Side-chain substitutions in a minibinder against a DUF192 domain-containing protein

The target is a DUF192 domain-containing protein from a Patescibacteria bacterium.

Target sequence: MKKYLLSFLALSIIGLVGCSPRDVESIDEETLKGSGMDMISLVSPNNKIRKLAVEIADTPNERIQGLMFRKELKENQGMLFVFTQPQVLSFWMKNTLIPLDIIFFDANKEFVSAMTMQPCEADPCPSYKSERATVYALEVGEGFIERNGVARGWKLGN

Starting minibinder sequence: QANIEELMDVIENFLEALKELGMDKESIRKGIRDIFERIVQMYGLNEDERRRLREYMERKLEEVLQ

Here is the predicted structure of the unmutated complex.
Amino acid sequence: MKKYLLSFLALSIIGLVGCSPRDVESIDEETLKGSGMDMISLVSPNNKIRKLAVEIADTPNERIQGLMFRKELKENQGMLFVFTQPQVLSFWMKNTLIPLDIIFFDANKEFVSAMTMQPCEADPCPSYKSERATVYALEVGEGFIERNGVARGWKLGN
Amino acid sequence: QANIEELMDVIENFLEALKELGMDKESIRKGIRDIFERIVQMYGLNEDERRRLREYMERKLEEVLQ
Repeated sequence: MKKYLLSFLALSIIGLVGCSPRDVESIDEETLKGSGMDMISLVSPNNKIRKLAVEIADTPNERIQGLMFRKELKENQGMLFVFTQPQVLSFWMKNTLIPLDIIFFDANKEFVSAMTMQPCEADPCPSYKSERATVYALEVGEGFIERNGVARGWKLGN
Repeated sequence: QANIEELMDVIENFLEALKELGMDKESIRKGIRDIFERIVQMYGLNEDERRRLREYMERKLEEVLQ
């Protein structure tokens, strides 16, 4: 556990250098398997599918680390935060260097609310909260919500 | 979702990671206090939980950075 956190933290701070837009767009099963990312889907009300490669944050360490210190995030990349009990989720952008969109889903994987979050370097930093109880939060690059039209009726896929 | 002991482990893990990265003492203290506030925000700690976690954090900072 401690060794994994150190490796994870070191990669976040030192090296975002190895990932290019082309490599991310051409994600195959073997590359995804070795990258620590999973493929997920967002499903529109019209059943159109938007696929993303995400890191899963489902432990306290991973959730607290989040995307802090990342210098870039590709349009088809993100982080999916997973909680075990529905609650109003609260997110803080201190030490997050890039602007992010966040999309909240409830226990039925249905859209709850979404917003754009800005980097924050100096206190006080605002909290960004889900509008009601949720279990999933998806962080993606700024603009994803608008470009894809993510809104009520969208779902987090299987 | 997480009990207080798990959150204490989170603080210790981040503290060890920042030390291993060679950060100076002032930067480590600031970084760990930011982690503490992030935990409070994310998990909605009540007053007793917040006080208990803060006391743990300050003790570990003193022990590790001495």

Nothing here is measured in a lab: the structures are predicted, and each effect is a model's judgment of the interface.

1. Binder Glu49 to Lys gives a large predicted loss. Position 49 lies in helix 3, and neither side chain keeps a contact with the target. The substitution reverses a charge, but the contacts do not explain its cost.

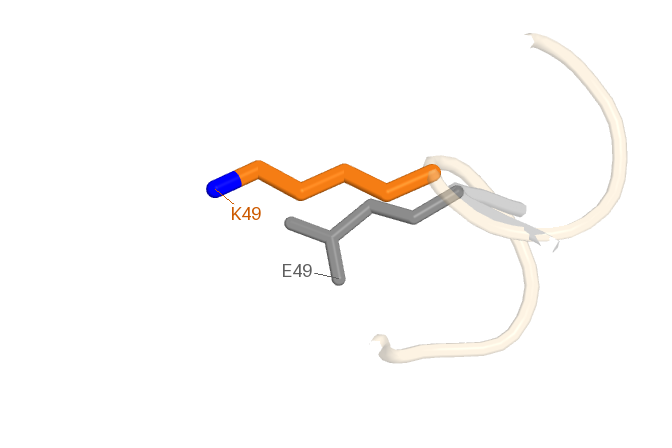
Glu49 to Lys, with the old side chain gray and the new one orange; target residues, blue in the close-ups, are too distant to appear here. These views use one predicted model apiece and draw its polar contacts as dashes; only those that persist from model to model count as bonds in the text.

2. With binder Met42 to Val, predicted affinity falls sharply. The methionine, in helix 2, rests against target Arg63, Ile64, Phe83 and Phe91, whereas the mutant cannot be placed reliably on the target. A short, branched valine probably cannot span this largely hydrophobic patch.

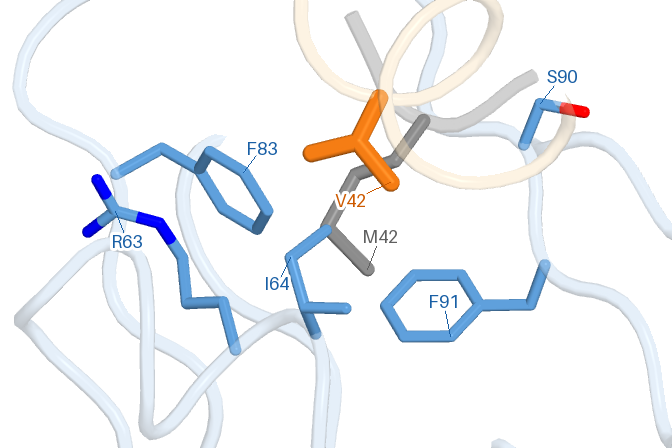
Met42 to Val, with target Arg63, Ile64, Phe83, Ser90 and Phe91.

3. Binder Ala2 to Tyr makes a poorer predicted binder. The alanine, in the N-terminal loop, touches target Pro60, while tyrosine finds no lasting partner. A methyl group seems to fit beside the proline more easily than a bulky ring.

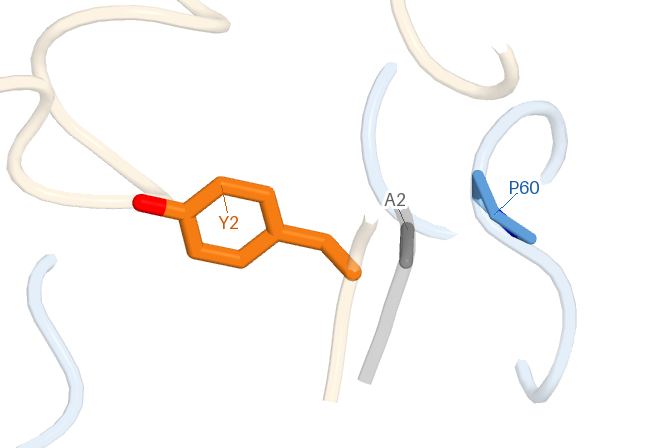
Ala2 to Tyr, with target Pro60.

4. Binder Gln41 to Leu brings a predicted gain. At this helix 2 position, glutamine hydrogen-bonds to target Ser127, whereas leucine nestles against target Ser90, Phe91, Trp92 and Ser127. Covering this partly aromatic surface with a nonpolar side chain is probably worth more than the polar bond. Binder Arg38 also shifts a hydrogen bond from the backbone of target Lys94 to that of Ile64. This mutant becomes the parent sequence.

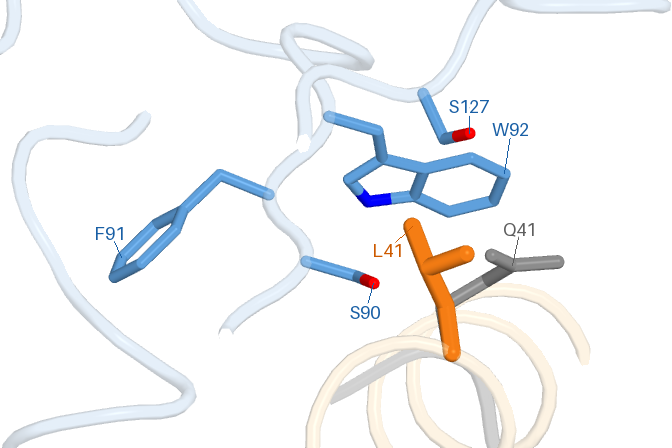
Gln41 to Leu, with target Ser90, Phe91, Trp92 and Ser127.

5. Binder Glu49 to Lys, now alongside Leu41, lowers predicted affinity. Position 49 still has no stable target contact. Elsewhere, binder Leu21 leaves target Leu9, and binder Arg38 loses its hydrogen bond to the target Trp92 backbone, so the effect may be indirect.

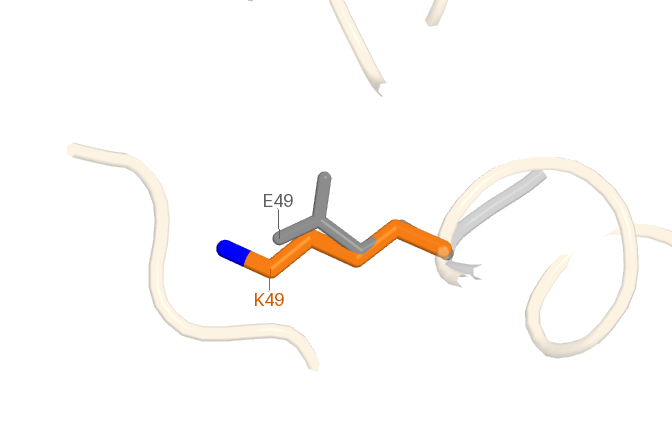
Glu49 to Lys, with no target residue near enough to show.

6. Binder Leu21 to Trp is a predicted loss. The leucine, in helix 1, touches target Leu9, and tryptophan reaches both Leu9 and Ile13. The added hydrophobic contact does not explain the result, though the large ring may be awkward to accommodate.

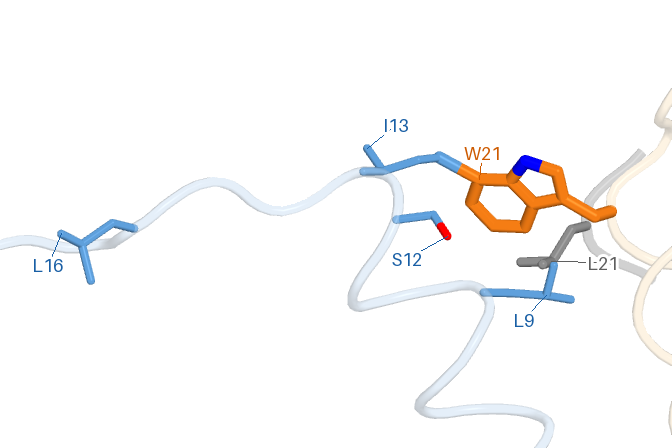
Leu21 to Trp, with target Leu9, Ser12, Ile13 and Leu16.

7. Binder Glu37 to Asp leaves predicted affinity about the same. Both acidic side chains lie against target Trp92 from helix 2, so the shorter one apparently suffices. Binder Leu21 loses contact with target Leu9 at no evident cost. The parent sequence keeps Glu37.

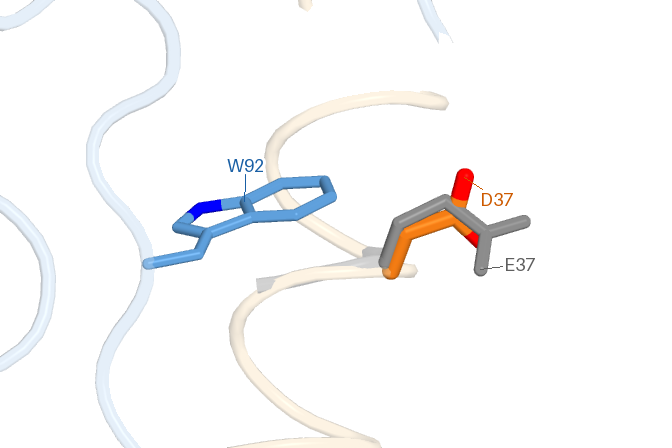
Glu37 to Asp, with target Trp92.

8. Binder Val10 to Trp yields a far poorer predicted binder. The valine, in helix 1, fits against target Pro60, Asn61 and Ile64, while the mutant has no dependable modelled arrangement on the target. The likely reason is that an indole ring is too large for this close-fitting site.

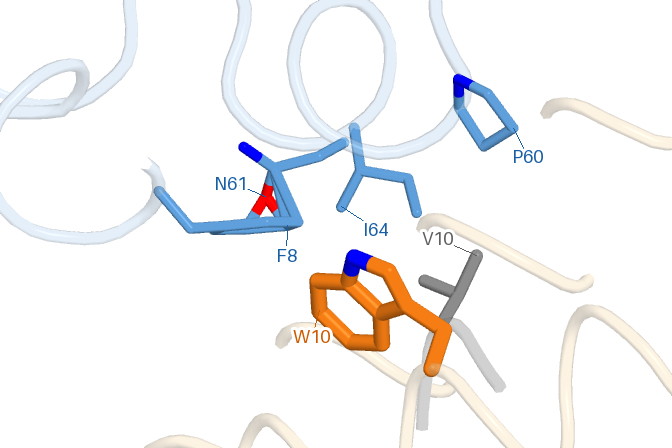
Val10 to Trp, with target Phe8, Pro60, Asn61 and Ile64.

9. After binder Ala17 to Asp, predicted affinity is essentially unchanged. The alanine, in helix 1, only grazes target Leu5 and Leu9, and aspartate holds no contact. Binder Leu21 again parts from target Leu9, suggesting that the target's hydrophobic N-terminal stretch contributes little. The substitution is not kept.

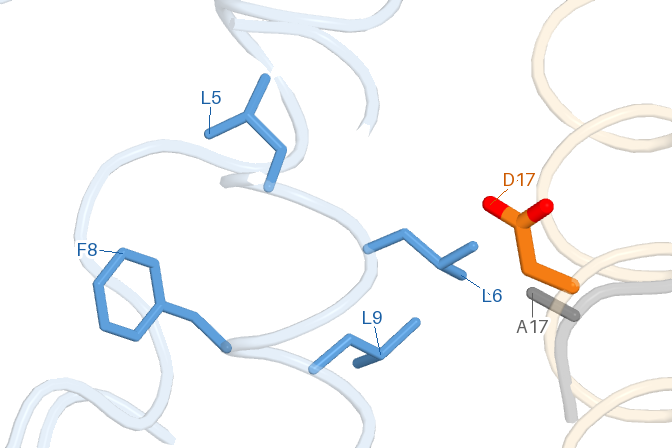
Ala17 to Asp, with target Leu5, Leu6, Phe8 and Leu9.

10. With binder Arg38 to Met, predicted affinity falls. Methionine preserves this helix 2 residue's packing against target Ile64, Met68 and Trp92, but cannot donate arginine's hydrogen bonds to the Ile64 and Trp92 backbone. Those bonds probably account for the difference. Binder Leu21 also leaves target Leu9, but earlier mutants tolerate that.

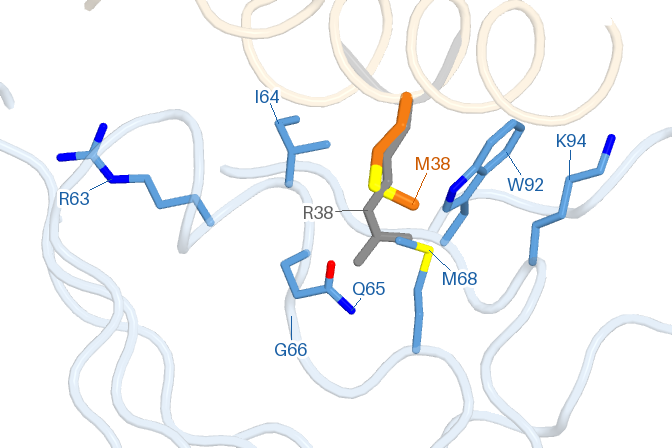
Arg38 to Met, with target residues including Ile64, Met68, Trp92 and Lys94.

11. Binder Gly31 to Leu makes a better predicted binder. Glycine has no persistent target contact, whereas leucine reaches from helix 2 to target Phe69, although binder Ile35 loses touch with target Ile64. The new hydrophobic contact plausibly supplies the gain, and leucine also favors a helix more than glycine does. This mutant, carrying Leu31 and Leu41, becomes the parent sequence.

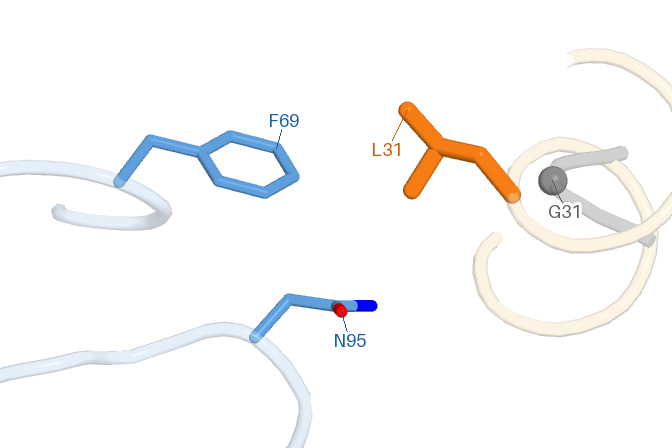
Gly31 to Leu, with target Phe69 and Asn95.

12. Binder Lys30 to Arg has no clear effect on predicted affinity. The lysine, in helix 2, sits near the like charge of target Lys94, while arginine, also positive, settles on no target residue. Any repulsion relieved appears minor, and Lys30 stays.

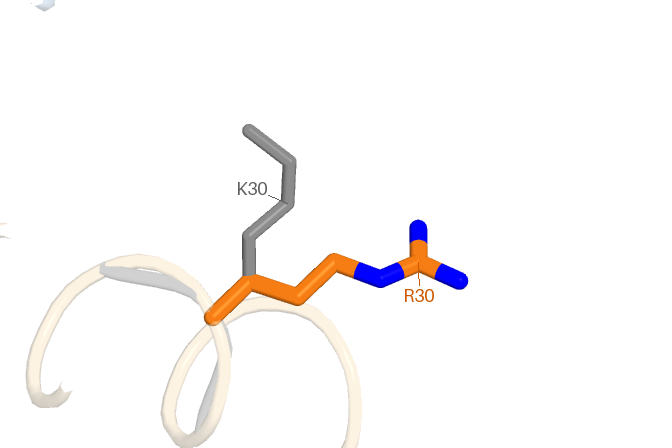
Lys30 to Arg, with the old binder overlaid on the new pose and no target residue in range.

13. Binder Gln1 to Glu is predicted to be roughly neutral. The terminal glutamine lies against target Phe83, Thr84, Gln85 and Gln87, with hydrogen bonds to Thr84 and Gln85. Glutamate merely brushes these residues and target Arg63. Contacts from a potentially mobile chain end may be worth less than they look. The parent sequence retains Gln1.

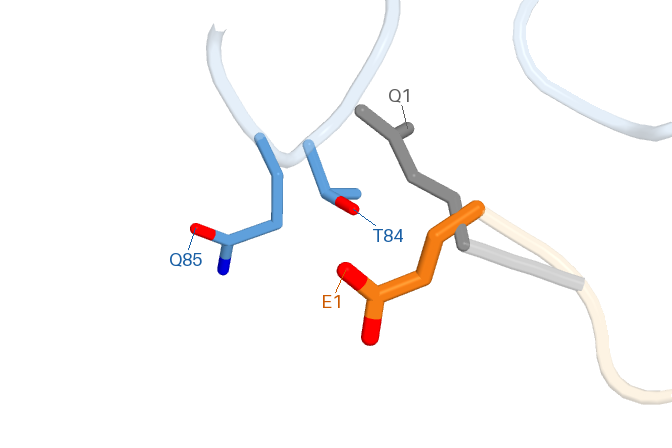
Gln1 to Glu, with target Thr84 and Gln85 and the old binder overlaid on the new pose.

14. Binder Glu37 to Asp, this time with Leu31 present, leaves predicted affinity about level. Either residue touches target Trp92, again suggesting that side-chain length matters little here. The substitution is not carried forward.

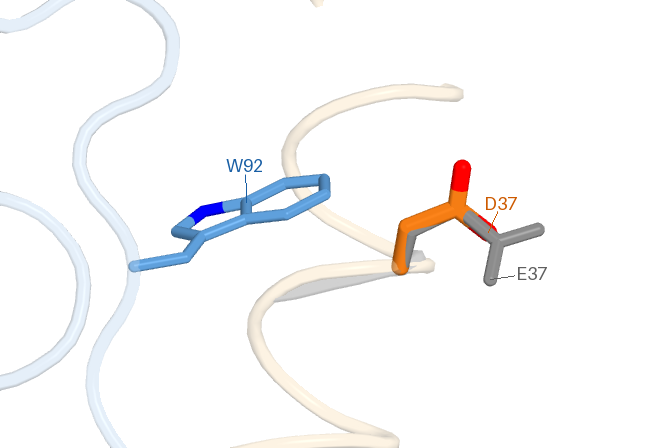
Glu37 to Asp, with target Trp92 and the old binder overlaid on the new pose.

15. Binder Tyr43 to Trp causes a large predicted loss. Both rings contact target Pro60 and Ile64 from helix 2, but only tyrosine hydrogen-bonds to target Arg63. Binder Gln1 and Asn13 also lose hydrogen bonds to target Gln85 and Asn61, respectively, and binder Met42 leaves target Ile64. New contacts from binder Glu6, Phe14 and Ile35 to target Pro60, Asn61 and Ile64, respectively, do not compensate. Both the missing hydroxyl and a shift around the larger ring may contribute.

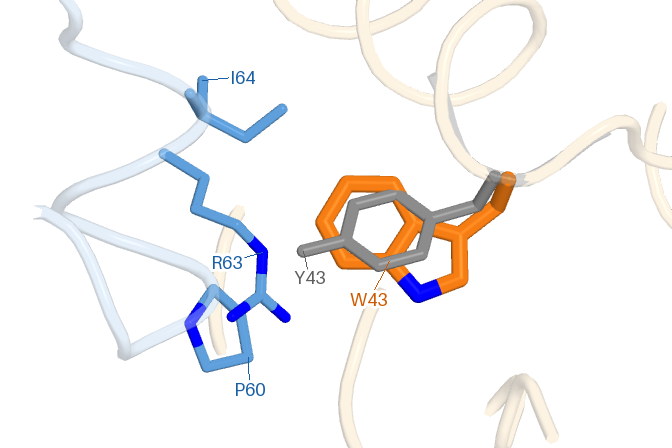
Tyr43 to Trp, with target Pro60, Arg63 and Ile64.

16. Binder Leu21 to Ala gives a comparable predicted binder. In this parent sequence Leu21 is already out of regular contact with the target, as is alanine, so trimming it seems to remove nothing important. Leu21 is retained.

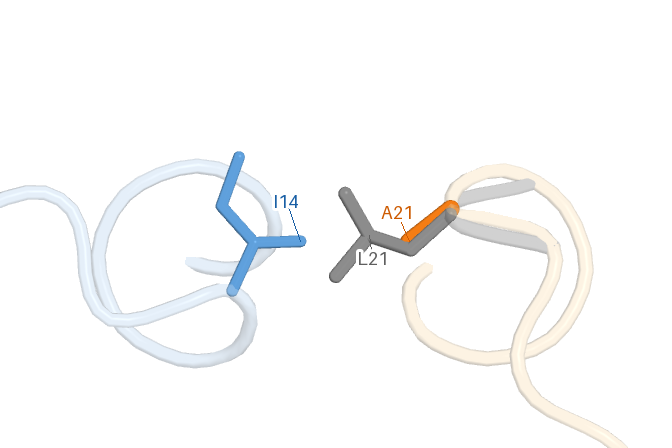
Leu21 to Ala, with target Ile14 and the old binder overlaid on the new pose.

17. With binder Leu18 to Tyr, predicted affinity hardly moves. The leucine, in helix 1, has no lasting target contact, and tyrosine only skims target Met68 and Phe69, perhaps too lightly to matter. Binder Glu6 and Ile35 pick up target Pro60 and Ile64, respectively, while binder Gln1 loses its hydrogen bond to the target Gln85 backbone. The parent sequence stands.

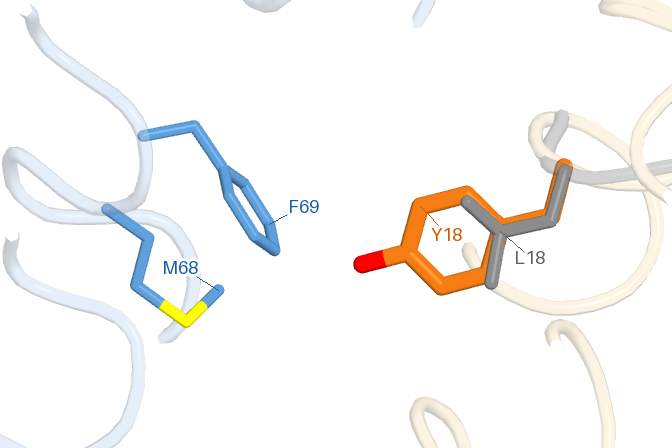
Leu18 to Tyr, with target Met68 and Phe69.

18. Binder Glu37 to Lys produces neither a predicted gain nor a loss. Lysine keeps the contact with target Trp92 and adds a salt bridge to target Asp123. However, binder Leu41 withdraws from target Ser90 and Phe91, and binder Arg38 moves a hydrogen bond from the backbone of target Ile64 to that of Lys94. These changes may cancel out, and the substitution is not adopted.

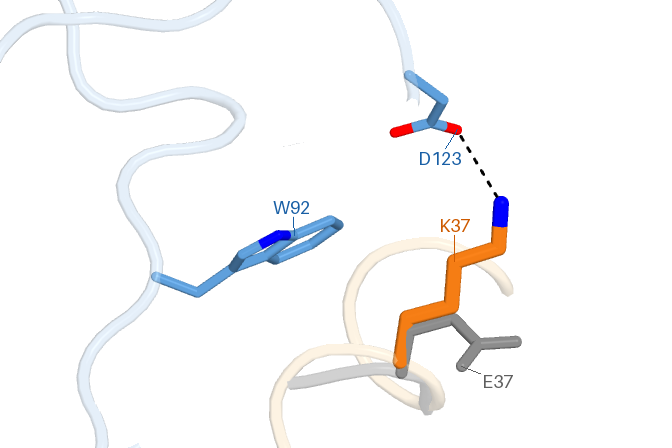
Glu37 to Lys, with target Trp92 and Asp123.

The best design overall combines Gln41 to Leu with Gly31 to Leu. It is a far better predicted binder than the starting sequence, and its interface is modelled with confidence.

Final sequence: QANIEELMDVIENFLEALKELGMDKESIRKLIRDIFERIVLMYGLNEDERRRLREYMERKLEEVLQ

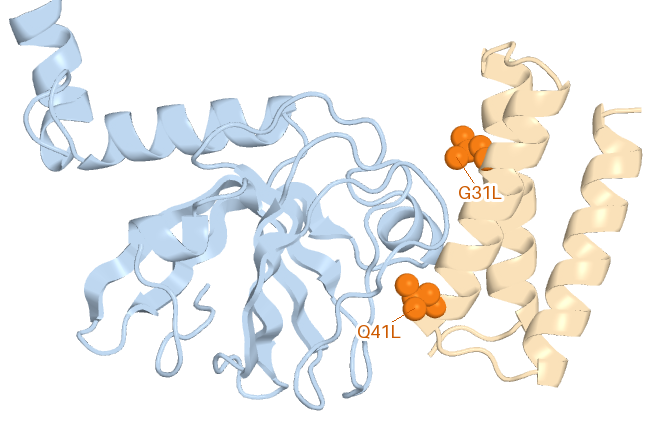
The final complex, with the target pale blue, the binder pale orange and the substituted side chains, Leu31 and Leu41, as orange spheres.

The predictions favor a binder whose helix 2 covers the target's surface around Ile64, Phe69, Phe91 and Trp92. On that helix, they prefer nonpolar leucines at 31 and 41 and a long, flexible methionine at 42. They also favor side chains that both pack and form hydrogen bonds: binder Arg38 to the target backbone, and binder Tyr43 to target Arg63. Beside target Pro60, compact residues such as binder Ala2 and Val10 fare better than large aromatics.

Binder positions 1, 17, 18, 30 and 37 accept the substitutions tried without predicted benefit, even when a salt bridge is added. The predictions argue against bulky rings at 2, 10 and 21, tryptophan at 43, valine at 42 and the removal of hydrogen-bond donors at 38. They also disfavor lysine at 49, even though that position lies outside the modelled interface.